# Tuning an antibody Fv against a Desulfacinum anti-sigma factor antagonist

The target, an anti-sigma factor antagonist from Desulfacinum (possibly one domain of it): MGIRLDWNEDGAVSVAIEGRLDLETVPGIRKELLKAFKKRRPTEVVVDLEGIGRMDTAGVALLVELRNLVSGKGGSWRLERVSESVMKMLELARLDILADAGADHGRN

The starting antibody Fv: VH: QVQLVQSGAEVKKPGASVKVSCKASGYTFAIFFLNWVRQAPGQGLEWMGLILPVIGTTNYAQKLQGRVTMTTDTSTSTAYMELRSLRSDDTAVYYCARLDDDFMLDYWGQGTLVTVSS VL: DIQMTQSPSSLSASVGDRVTITCKASQNLKDFVGWYQQKPGKAPKRLIYSTSKLASGVPSRFSGSGSGTEFTLTISNLQPEDFATYYCQQWYGLPATFGQGTKLEIK

A model of the two together, with the target as the first chain:
């Protein structure tokens, strides 16, 4: 499982996901992230998707869940280094705003 | 193993509505875009729209906006397409099809003939 | 809407022939093009995705190429089972339009 969390002193976290973010890996990744966020609530989450080789809509659903969780507790959320194929999945689901660079230029 | 099984043929009069079902099996229904595509007799394929069941979002072809509704029931792994205010040029075979992560409609239902005639 | 114009609309060929079907788009699609085969009374079957990638289980005599606004499906060494109607489809933008189809008939 290719997930790395890098916390900074202000409670911001960078989540790097590597390899697959699909039906087979999402349950394990979800469990690990929920456990980490329960232990330490992030003020900002940046999800880095550069290392993703394969992503399906199970991955999209996870990203939606995480964004809702973080935003529901007053934190900020963004995606970075989104591949063209992932962006197309988001567009089909009307979720491209999650990765829109123009929608998130800074902290809340 | 993946199967999409559609409801049977329907005959309708102009102005009526039709609701076609598509029951999925052999995969995790909620996480794949399900598409509807129709084909009038002797004509080509026309993309109608899609739905992502896990979040319920839809996208419809603009020419059908206002007349079409796509829904799902994840507890039964069934998708529905309703087309209202039917006209004779809505006579077609209606297919459901699953979109994979390579943007390919990889599994198709058997098709449902809807005939609109007075 | 993105227009997908297939040519020819119909084509006659013999077993063993090599044929090429072209799909032209009204705008740059990058590689978001797929191809399908349909036989009468049947649902379409997947052939090619991402312009040139062969779908699982499809014979290697099928190939796809192209970029931007022009895309081709080539069938080498035609077999009796290859006589069907072929459609391109784009996924660059919604609606995910199909070409109008090319009917390949036995000569």
């Amino acid at each position: 499982m290719g997930i790395r969390l890098d916390w900074n002193e202000d409670g911001a976290v960078s989540v790097a996901i590597e390899g697959r973010l699909d039906l087979e890996t999402v349950p394990g990744i979800r469990k690990e992230l929920l456990k980490a966020f329960k232990k330490r609530r992030p003020t900002e989450v940046v999800v880095d998707l550069e290392g993703i080789g394969r992503m399906d809509t199970a991955g999209v659903a996870l990203l939606v869940e995480l964004r809702n969780l973080v935003s529901g507790k007053g934190g900020s959320w963004r995606l970075e280094r989104v591949s063209e194929s992932v962006m197309k999945m988001l567009e089909l689901a009307r979720l491209d705003i999650l990765a829109d660079a123009g929608a998130d230029h800074g902290r809340n | 193993q993946v199967q999409l099984v559609q409801s049977g043929a329907e005959v309708k009069k102009p102005g009526a509505s039709v609701k076609v079902s598509c029951k999925a099996s052999g995969y995790t229904f909620a996480i794949f875009f399900l598409n509807w595509v129709r084909q009038a007799p002797g004509q080509g394929l026309e993309w109608m729209g899609l739905i992502l069941p896990v979040i319920g979002t839809t996208n419809y072809a603009q020419k059908l906006q206002g007349r079409v509704t796509m829904t799902t029931d994840t507890s039964t792994s069934t998708a529905y397409m309703e087309l209202r205010s039917l006209r004779s040029d809505d006579t077609a075979v209606y297919y459901c099809a699953r979109l994979d992560d390579d943007f390919m409609l990889d599994y198709w239902g058997q098709g449902t003939l809807v005939t609109v005639s007075s | 809407d993105i227009q997908m114009t297939q040519s020819p609309s119909s084509l006659s060929a013999s077993v063993g022939d090599r044929v090429t079907i072209t799909c032209k788009a009204s705008q740059n699609l990058k590689d978001f093009v797929g191809w399908y085969q349909q036989k009468p009374g049947k649902a379409p079957k997947r052939l090619i995705y991402s312009t040139s990638k062969l779908a699982s289980g499809v014979p290697s005599r099928f190939s796809g190429s192209g970029s931007g606004t022009e895309f081709t499906l080539t069938i080498s060494n035609l077999q009796p089972e290859d006589f069907a109607t072929y459609y391109c489809q784009q996924w660059y933008g919604l609606p995910a339009t199909f070409g109008q189809g090319t009917k390949l008939e036995i000569k």

The site is mostly helical. One target stretch supplies T57, A58, V60, A61 and V64, and another supplies E84, S85, K88, M89, E91, L92, A93 and L95. Loops add L23, R54, D56 and R94. Numbering runs sequentially along each chain, without a standard antibody scheme.

All structures and binding outcomes here are predictions, with no measured affinities behind them. Each design is made from, and compared with, the best one so far, called the incumbent.

## Heavy-chain L50->T + L52->H + T58->Q + F103->M

What is the verdict on these mutations?

Detrimental, by prediction. Heavy-chain F103 in CDR-H3 lies against target S85, K88, M89 and L92, whereas methionine reaches only K88. In CDR-H2, T50 and Q58 keep the old contacts and H52 adds a hydrogen bond to target T57. Losing the ring's broad packing may be the main cost, though the mutations are not tested separately.

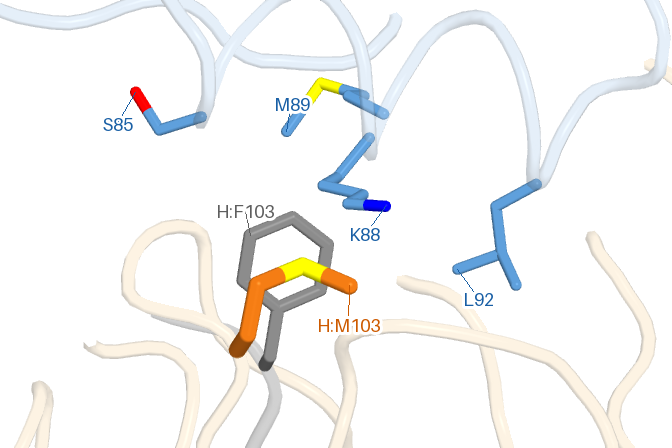
Heavy-chain F103->M beside target S85, K88, M89 and L92, with the old side chain gray, the new one orange and the target blue. Each close-up shows one of several predicted models, with close polar atoms joined by dashes; some don't hold up in repeat predictions, and the text doesn't count them.

## Heavy-chain L52->I + N59->D

Is predicted binding weaker or stronger with this pair?

Weaker. Heavy-chain N59 hydrogen-bonds to the backbone of target L92, and both hydrogen-bonds to and rests against target R94. Aspartate trades all that for a salt bridge with R94, and it lacks the amide that can donate to a backbone carbonyl. Heavy-chain I52 also leaves target T57 for A93, so either change could be responsible.

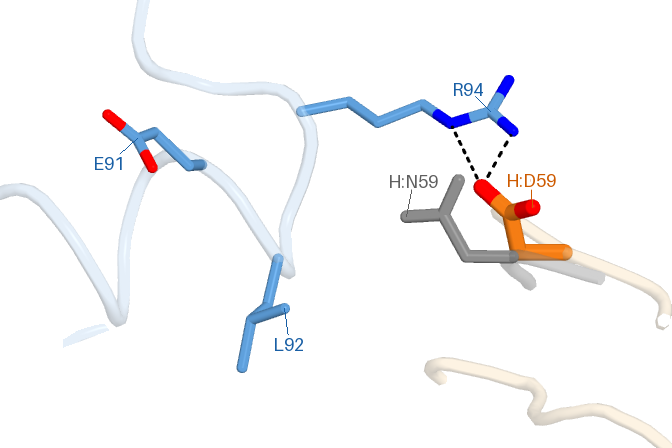
Heavy-chain N59->D near target E91, L92 and R94.

## Heavy-chain D101->N + F103->Y, light-chain K30->L + L94->Y

Briefly, what does this set do to modelled binding?

It impairs it severely, and the complex cannot be placed reliably. In the incumbent, heavy-chain D101 pairs with target R54 and light-chain K30 with target E84. Neutral replacements cannot form those salt bridges, while the tyrosines put hydroxyl groups where nonpolar side chains meet target L92. Any of these could contribute.

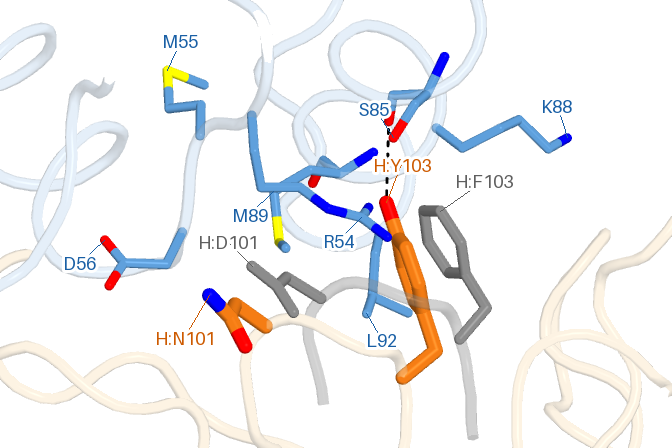
Heavy-chain F103->Y and D101->N with target R54, D56, K88, M89 and L92.

## Heavy-chain I31->F + L34->M + I55->L, light-chain K30->R

Should this design be expected to bind worse than the incumbent?

No, about the same, so the incumbent stays. Heavy-chain F31 keeps isoleucine's packing on target L23 and A58 and its backbone hydrogen bond to target T57. Heavy-chain L55 reaches target V64, and position 34 stays off the interface. Light-chain R30 preserves the salt bridge to target E84, suggesting that either positive side chain can serve.

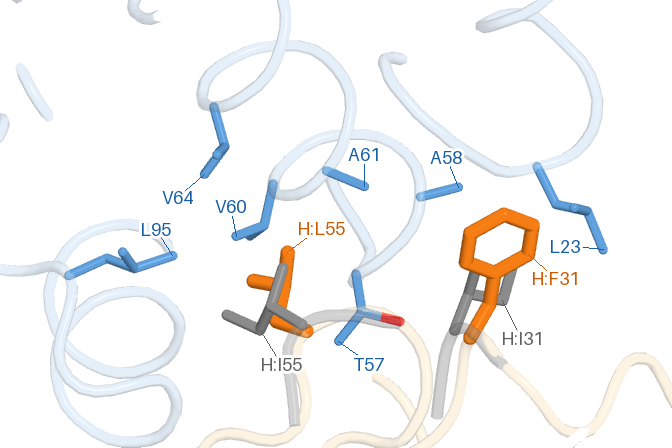
Heavy-chain I31->F and I55->L with target L23, T57, A58, V64 and L95.

## Heavy-chain T28->N + N59->D + F103->Y

Is there any binding benefit here?

None; the set is a predicted liability. Heavy-chain N28 settles against target L23, and Y103 hydrogen-bonds to the backbone of target S85 and M89 while keeping most of the ring's packing. But D59 again exchanges the bond to target L92 for a salt bridge with R94. That recurring loss is a suspect, although a hydroxyl may also be costly to bury at position 103.

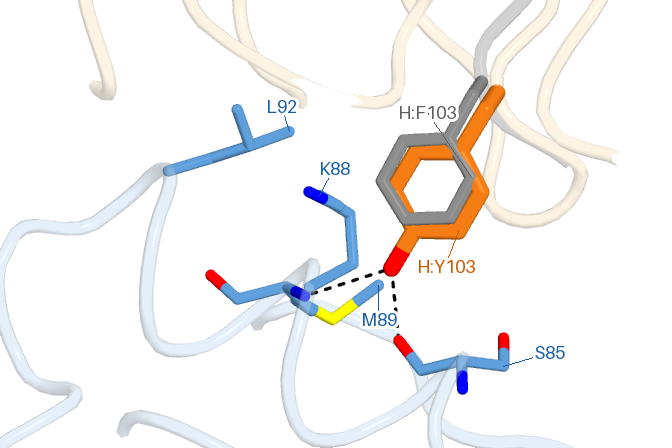
Heavy-chain F103->Y among target S85, K88, M89 and L92.

## Heavy-chain I31->V + T58->Y, light-chain Y92->F

What verdict do these mutations get?

Neutral, as modelled. Heavy-chain V31 loses touch with target L23, and light-chain F92 stops packing against target K88. Yet the three positions keep their backbone hydrogen bonds, to target T57, R94 and K88 respectively. Such bonds need no particular side chain, which may explain the tolerance.

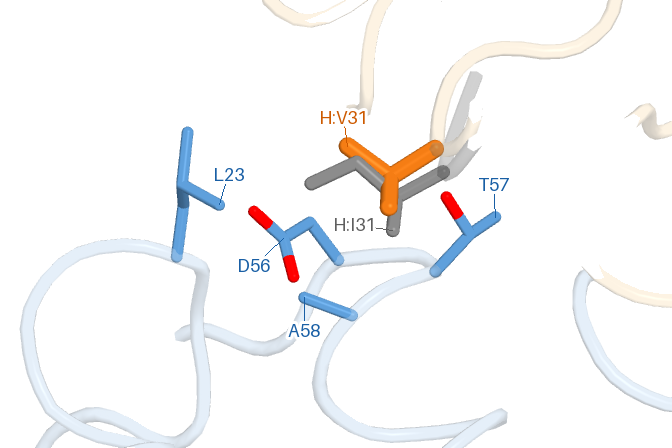
Heavy-chain I31->V near target L23, D56, T57 and A58.

## Heavy-chain D102->S, light-chain G93->S

Does this pair make predicted binding weaker or stronger?

Neither. Heavy-chain D102 gives up a salt bridge with target R54, and light-chain position 93 loses a glancing contact with target K88. Heavy-chain D101 remains available to R54, so the neighbouring acid may be redundant.

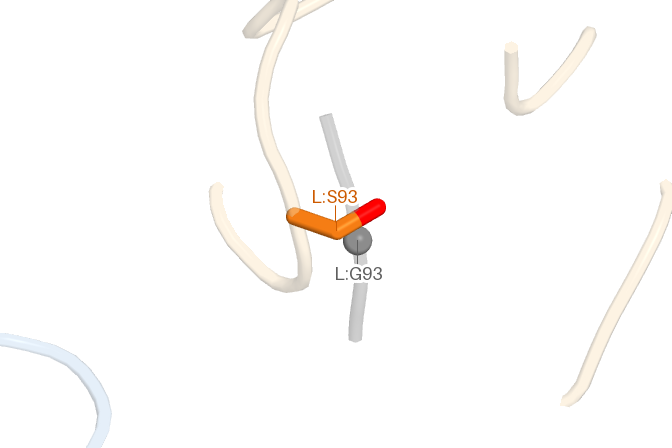
Light-chain G93->S, with no target residue near enough to draw.

## Heavy-chain L50->E + F103->L, light-chain L94->E

In short, how is binding expected to respond?

It suffers greatly, and no dependable pose emerges. In the incumbent, all three binder positions press against target L92. Burying glutamates beside a leucine would strip water from their charges with little in return. That is a plausible cause, alongside the smaller side chain at heavy-chain 103.

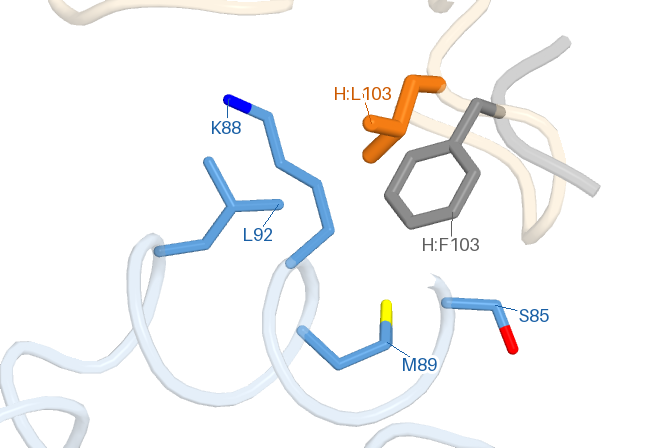
Heavy-chain F103->L with target S85, K88, M89 and L92.

## Heavy-chain L52->I + I55->T + D101->E

Is this design predicted to bind worse than the incumbent?

Yes, worse. Heavy-chain E101 keeps the salt bridge to target R54, but I52 again shifts from target T57 to A93, and T55 loses a faint touch on target A93 and L95. Heavy-chain F32 and F33 gain contacts, so the picture is mixed. Both designs carrying I52 fall behind, which hints that leucine's shape fits better.

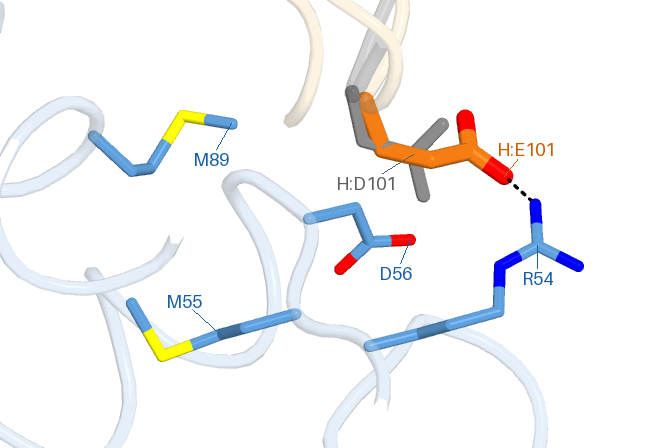
Heavy-chain D101->E near target R54, M55, D56 and M89.

## Heavy-chain V54->L + I55->L, light-chain W91->M

Does binding gain anything from these mutations?

Yes, there is a predicted benefit, and this design becomes the incumbent. The contacts do not explain it. Heavy-chain L54 only grazes target T57, A58 and A61, where valine packed against A61, and L55 just brushes target L95. Light-chain M91 gives up tryptophan's packing on target L92 and only skims K88.

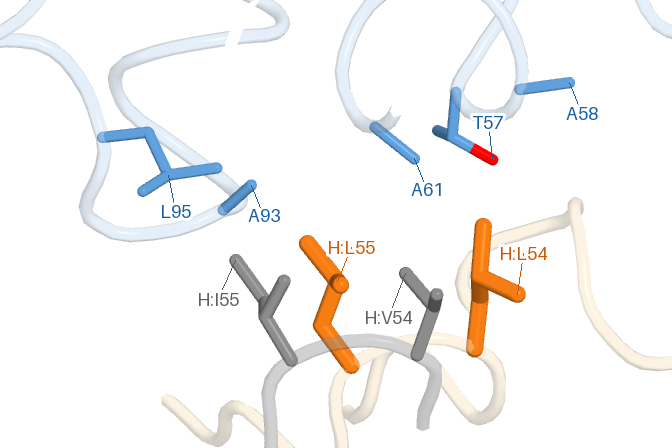
Heavy-chain I55->L and V54->L with target T57, A58, A61, A93 and L95.

## Light-chain F32->V + T51->V

What is the verdict on this pair?

Beneficial, by prediction, and both mutations are carried forward. Light-chain V32 drops the ring's contact with target E84, and position 51 in CDR-L2 has no steady target contact before or after. Light-chain M91 gains a backbone hydrogen bond to target K88. Perhaps the smaller residue lets CDR-L3 settle closer, but that is an inference.

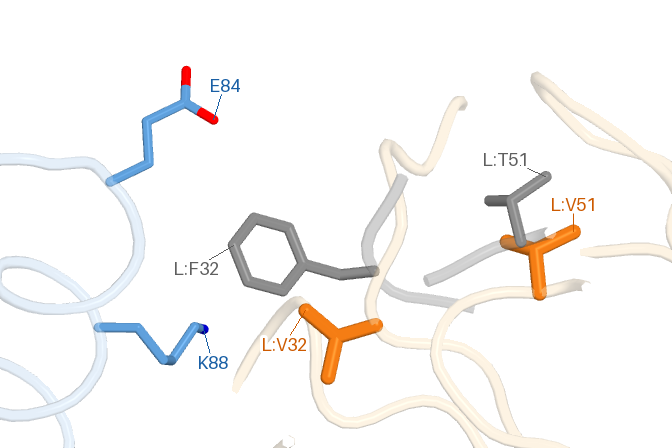
Light-chain F32->V and T51->V with target E84 and K88.

## Heavy-chain I31->M + F33->S + L50->K + L99->Q

Is modelled binding stronger or weaker with this set?

Much weaker, with no trustworthy pose. In the incumbent, heavy-chain F33 spans target T57, L92 and A93, while L50 and, faintly, L99 meet target L92. Serine, lysine and glutamine turn that oily patch polar, a likely mismatch. Position 31, beside target L23, has already tolerated other nonpolar residues and is a lesser suspect.

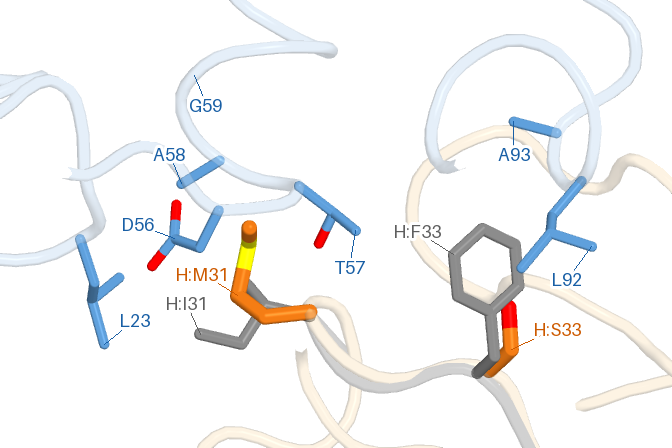
Heavy-chain I31->M and F33->S, overlaid on the incumbent's pose, with target L23, T57, L92 and A93.

## Heavy-chain I31->V + D101->S

Briefly, what is the predicted effect on binding?

It is impaired. Heavy-chain V31 keeps its contacts with target L23 and T57, but S101 loses the salt bridge to target R54. Heavy-chain F103 picks up target M89, evidently without making up the difference. Since V31 appeared in a neutral design earlier, the missing acid is the likelier cause.

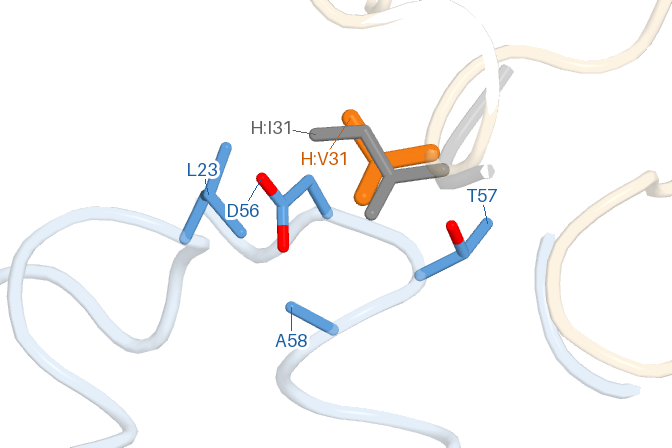
Heavy-chain I31->V beside target L23, D56, T57 and A58.

## Heavy-chain T28->S + F33->Y + T58->I + F103->P

Would this design be expected to bind worse than the incumbent?

Yes, far worse, and its placement is uncertain. Proline removes the heavy-chain 103 ring from target S85, K88 and L92 and may distort CDR-H3. Heavy-chain Y33 adds a hydroxyl to the ring that meets target L92 and A93. Positions 28 and 58 lie further out, by target L23 and R94, and the blame cannot be divided.

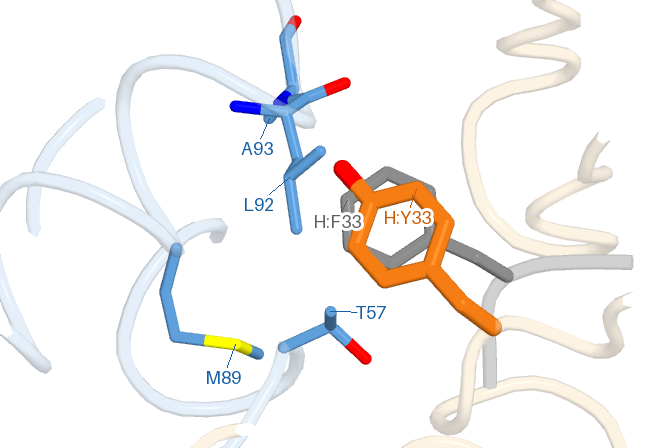
Heavy-chain F33->Y with target T57, M89, L92 and A93.

## Heavy-chain A30->I + L54->I + T57->A, light-chain V32->L

Do these mutations offer any binding benefit?

Yes, a predicted one, and this design takes over as incumbent. Heavy-chain I54 packs across target T57, A58 and A61, where leucine engaged only A61, and I30 lightly meets target T57. Light-chain L32 reaches target K88, which valine did not, and heavy-chain F103 gains target M89. Heavy-chain A57 loses a hydrogen bond to the backbone of target A93 but stays against that residue. The wider nonpolar fit plausibly outweighs the lost bond.

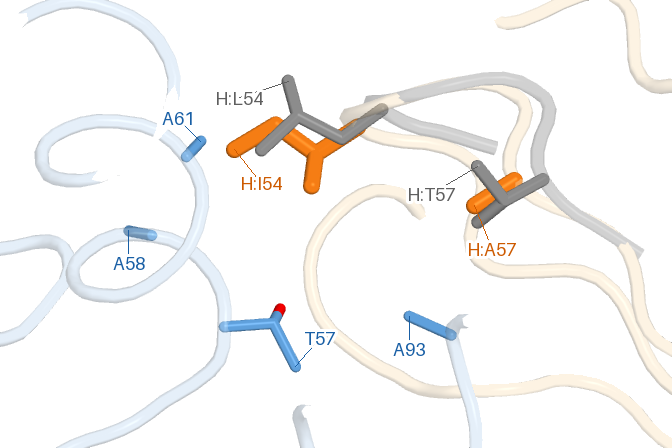
Heavy-chain L54->I and T57->A with target T57, A58, A61 and A93.

## Heavy-chain F33->N + L99->Q

And the verdict on this pair?

Strongly detrimental, by prediction, leaving no credible pose. In the incumbent, heavy-chain F33 covers target T57, M89, L92 and A93, and L99 grazes L92. Polar amides are poor substitutes on such a surface. The ring's larger footprint makes it the likelier loss, though neither position is changed alone.

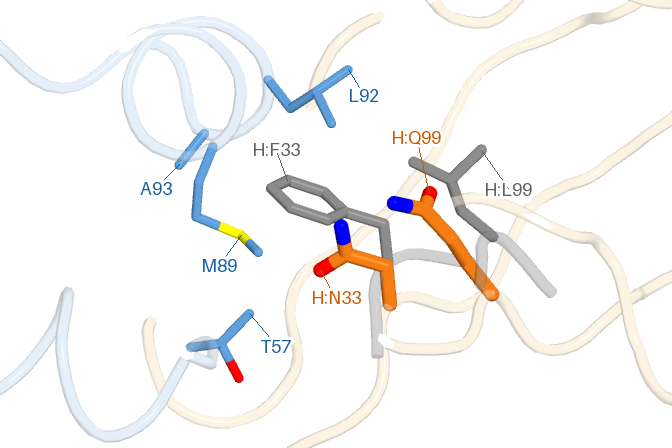
Heavy-chain F33->N and L99->Q with target T57, M89, L92 and A93.

## The best design

The best design overall carries heavy-chain A30->I + V54->I + I55->L + T57->A and light-chain F32->L + T51->V + W91->M. It is predicted to bind far better than the start, with a confidently modelled interface.

Its sequence: VH: QVQLVQSGAEVKKPGASVKVSCKASGYTFIIFFLNWVRQAPGQGLEWMGLILPILGATNYAQKLQGRVTMTTDTSTSTAYMELRSLRSDDTAVYYCARLDDDFMLDYWGQGTLVTVSS VL: DIQMTQSPSSLSASVGDRVTITCKASQNLKDLVGWYQQKPGKAPKRLIYSVSKLASGVPSRFSGSGSGTEFTLTISNLQPEDFATYYCQQMYGLPATFGQGTKLEIK

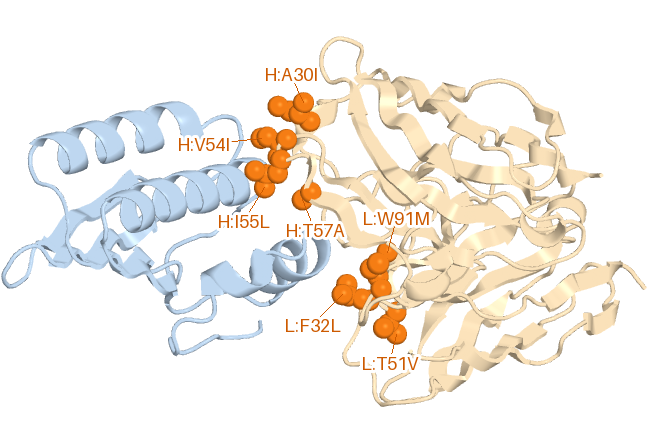
The whole final complex, target pale blue and binder pale orange, with side chains that differ from the start as orange spheres.

## What this target wants from a binder

The predictions favor a nonpolar core around target L92 and M89, built from phenylalanines at heavy-chain 33 and 103 and leucines at heavy-chain 50 and light-chain 94. Aliphatic residues at heavy-chain 52, 54 and 55 cover target T57, A58 and A61. Light-chain L32 and M91 suit the region by target K88, although no single mutation can claim the gains.

At the rim, the models favor heavy-chain D101 opposite target R54, a positive light-chain residue 30 opposite target E84, and heavy-chain N59 bonded to the backbone of target L92. Heavy-chain 31, 58 and 102 and light-chain 92 appear more forgiving.

The predictions argue against placing charged or polar side chains in the core, replacing either heavy-chain phenylalanine, or trading the backbone bond of heavy-chain N59 for a salt bridge.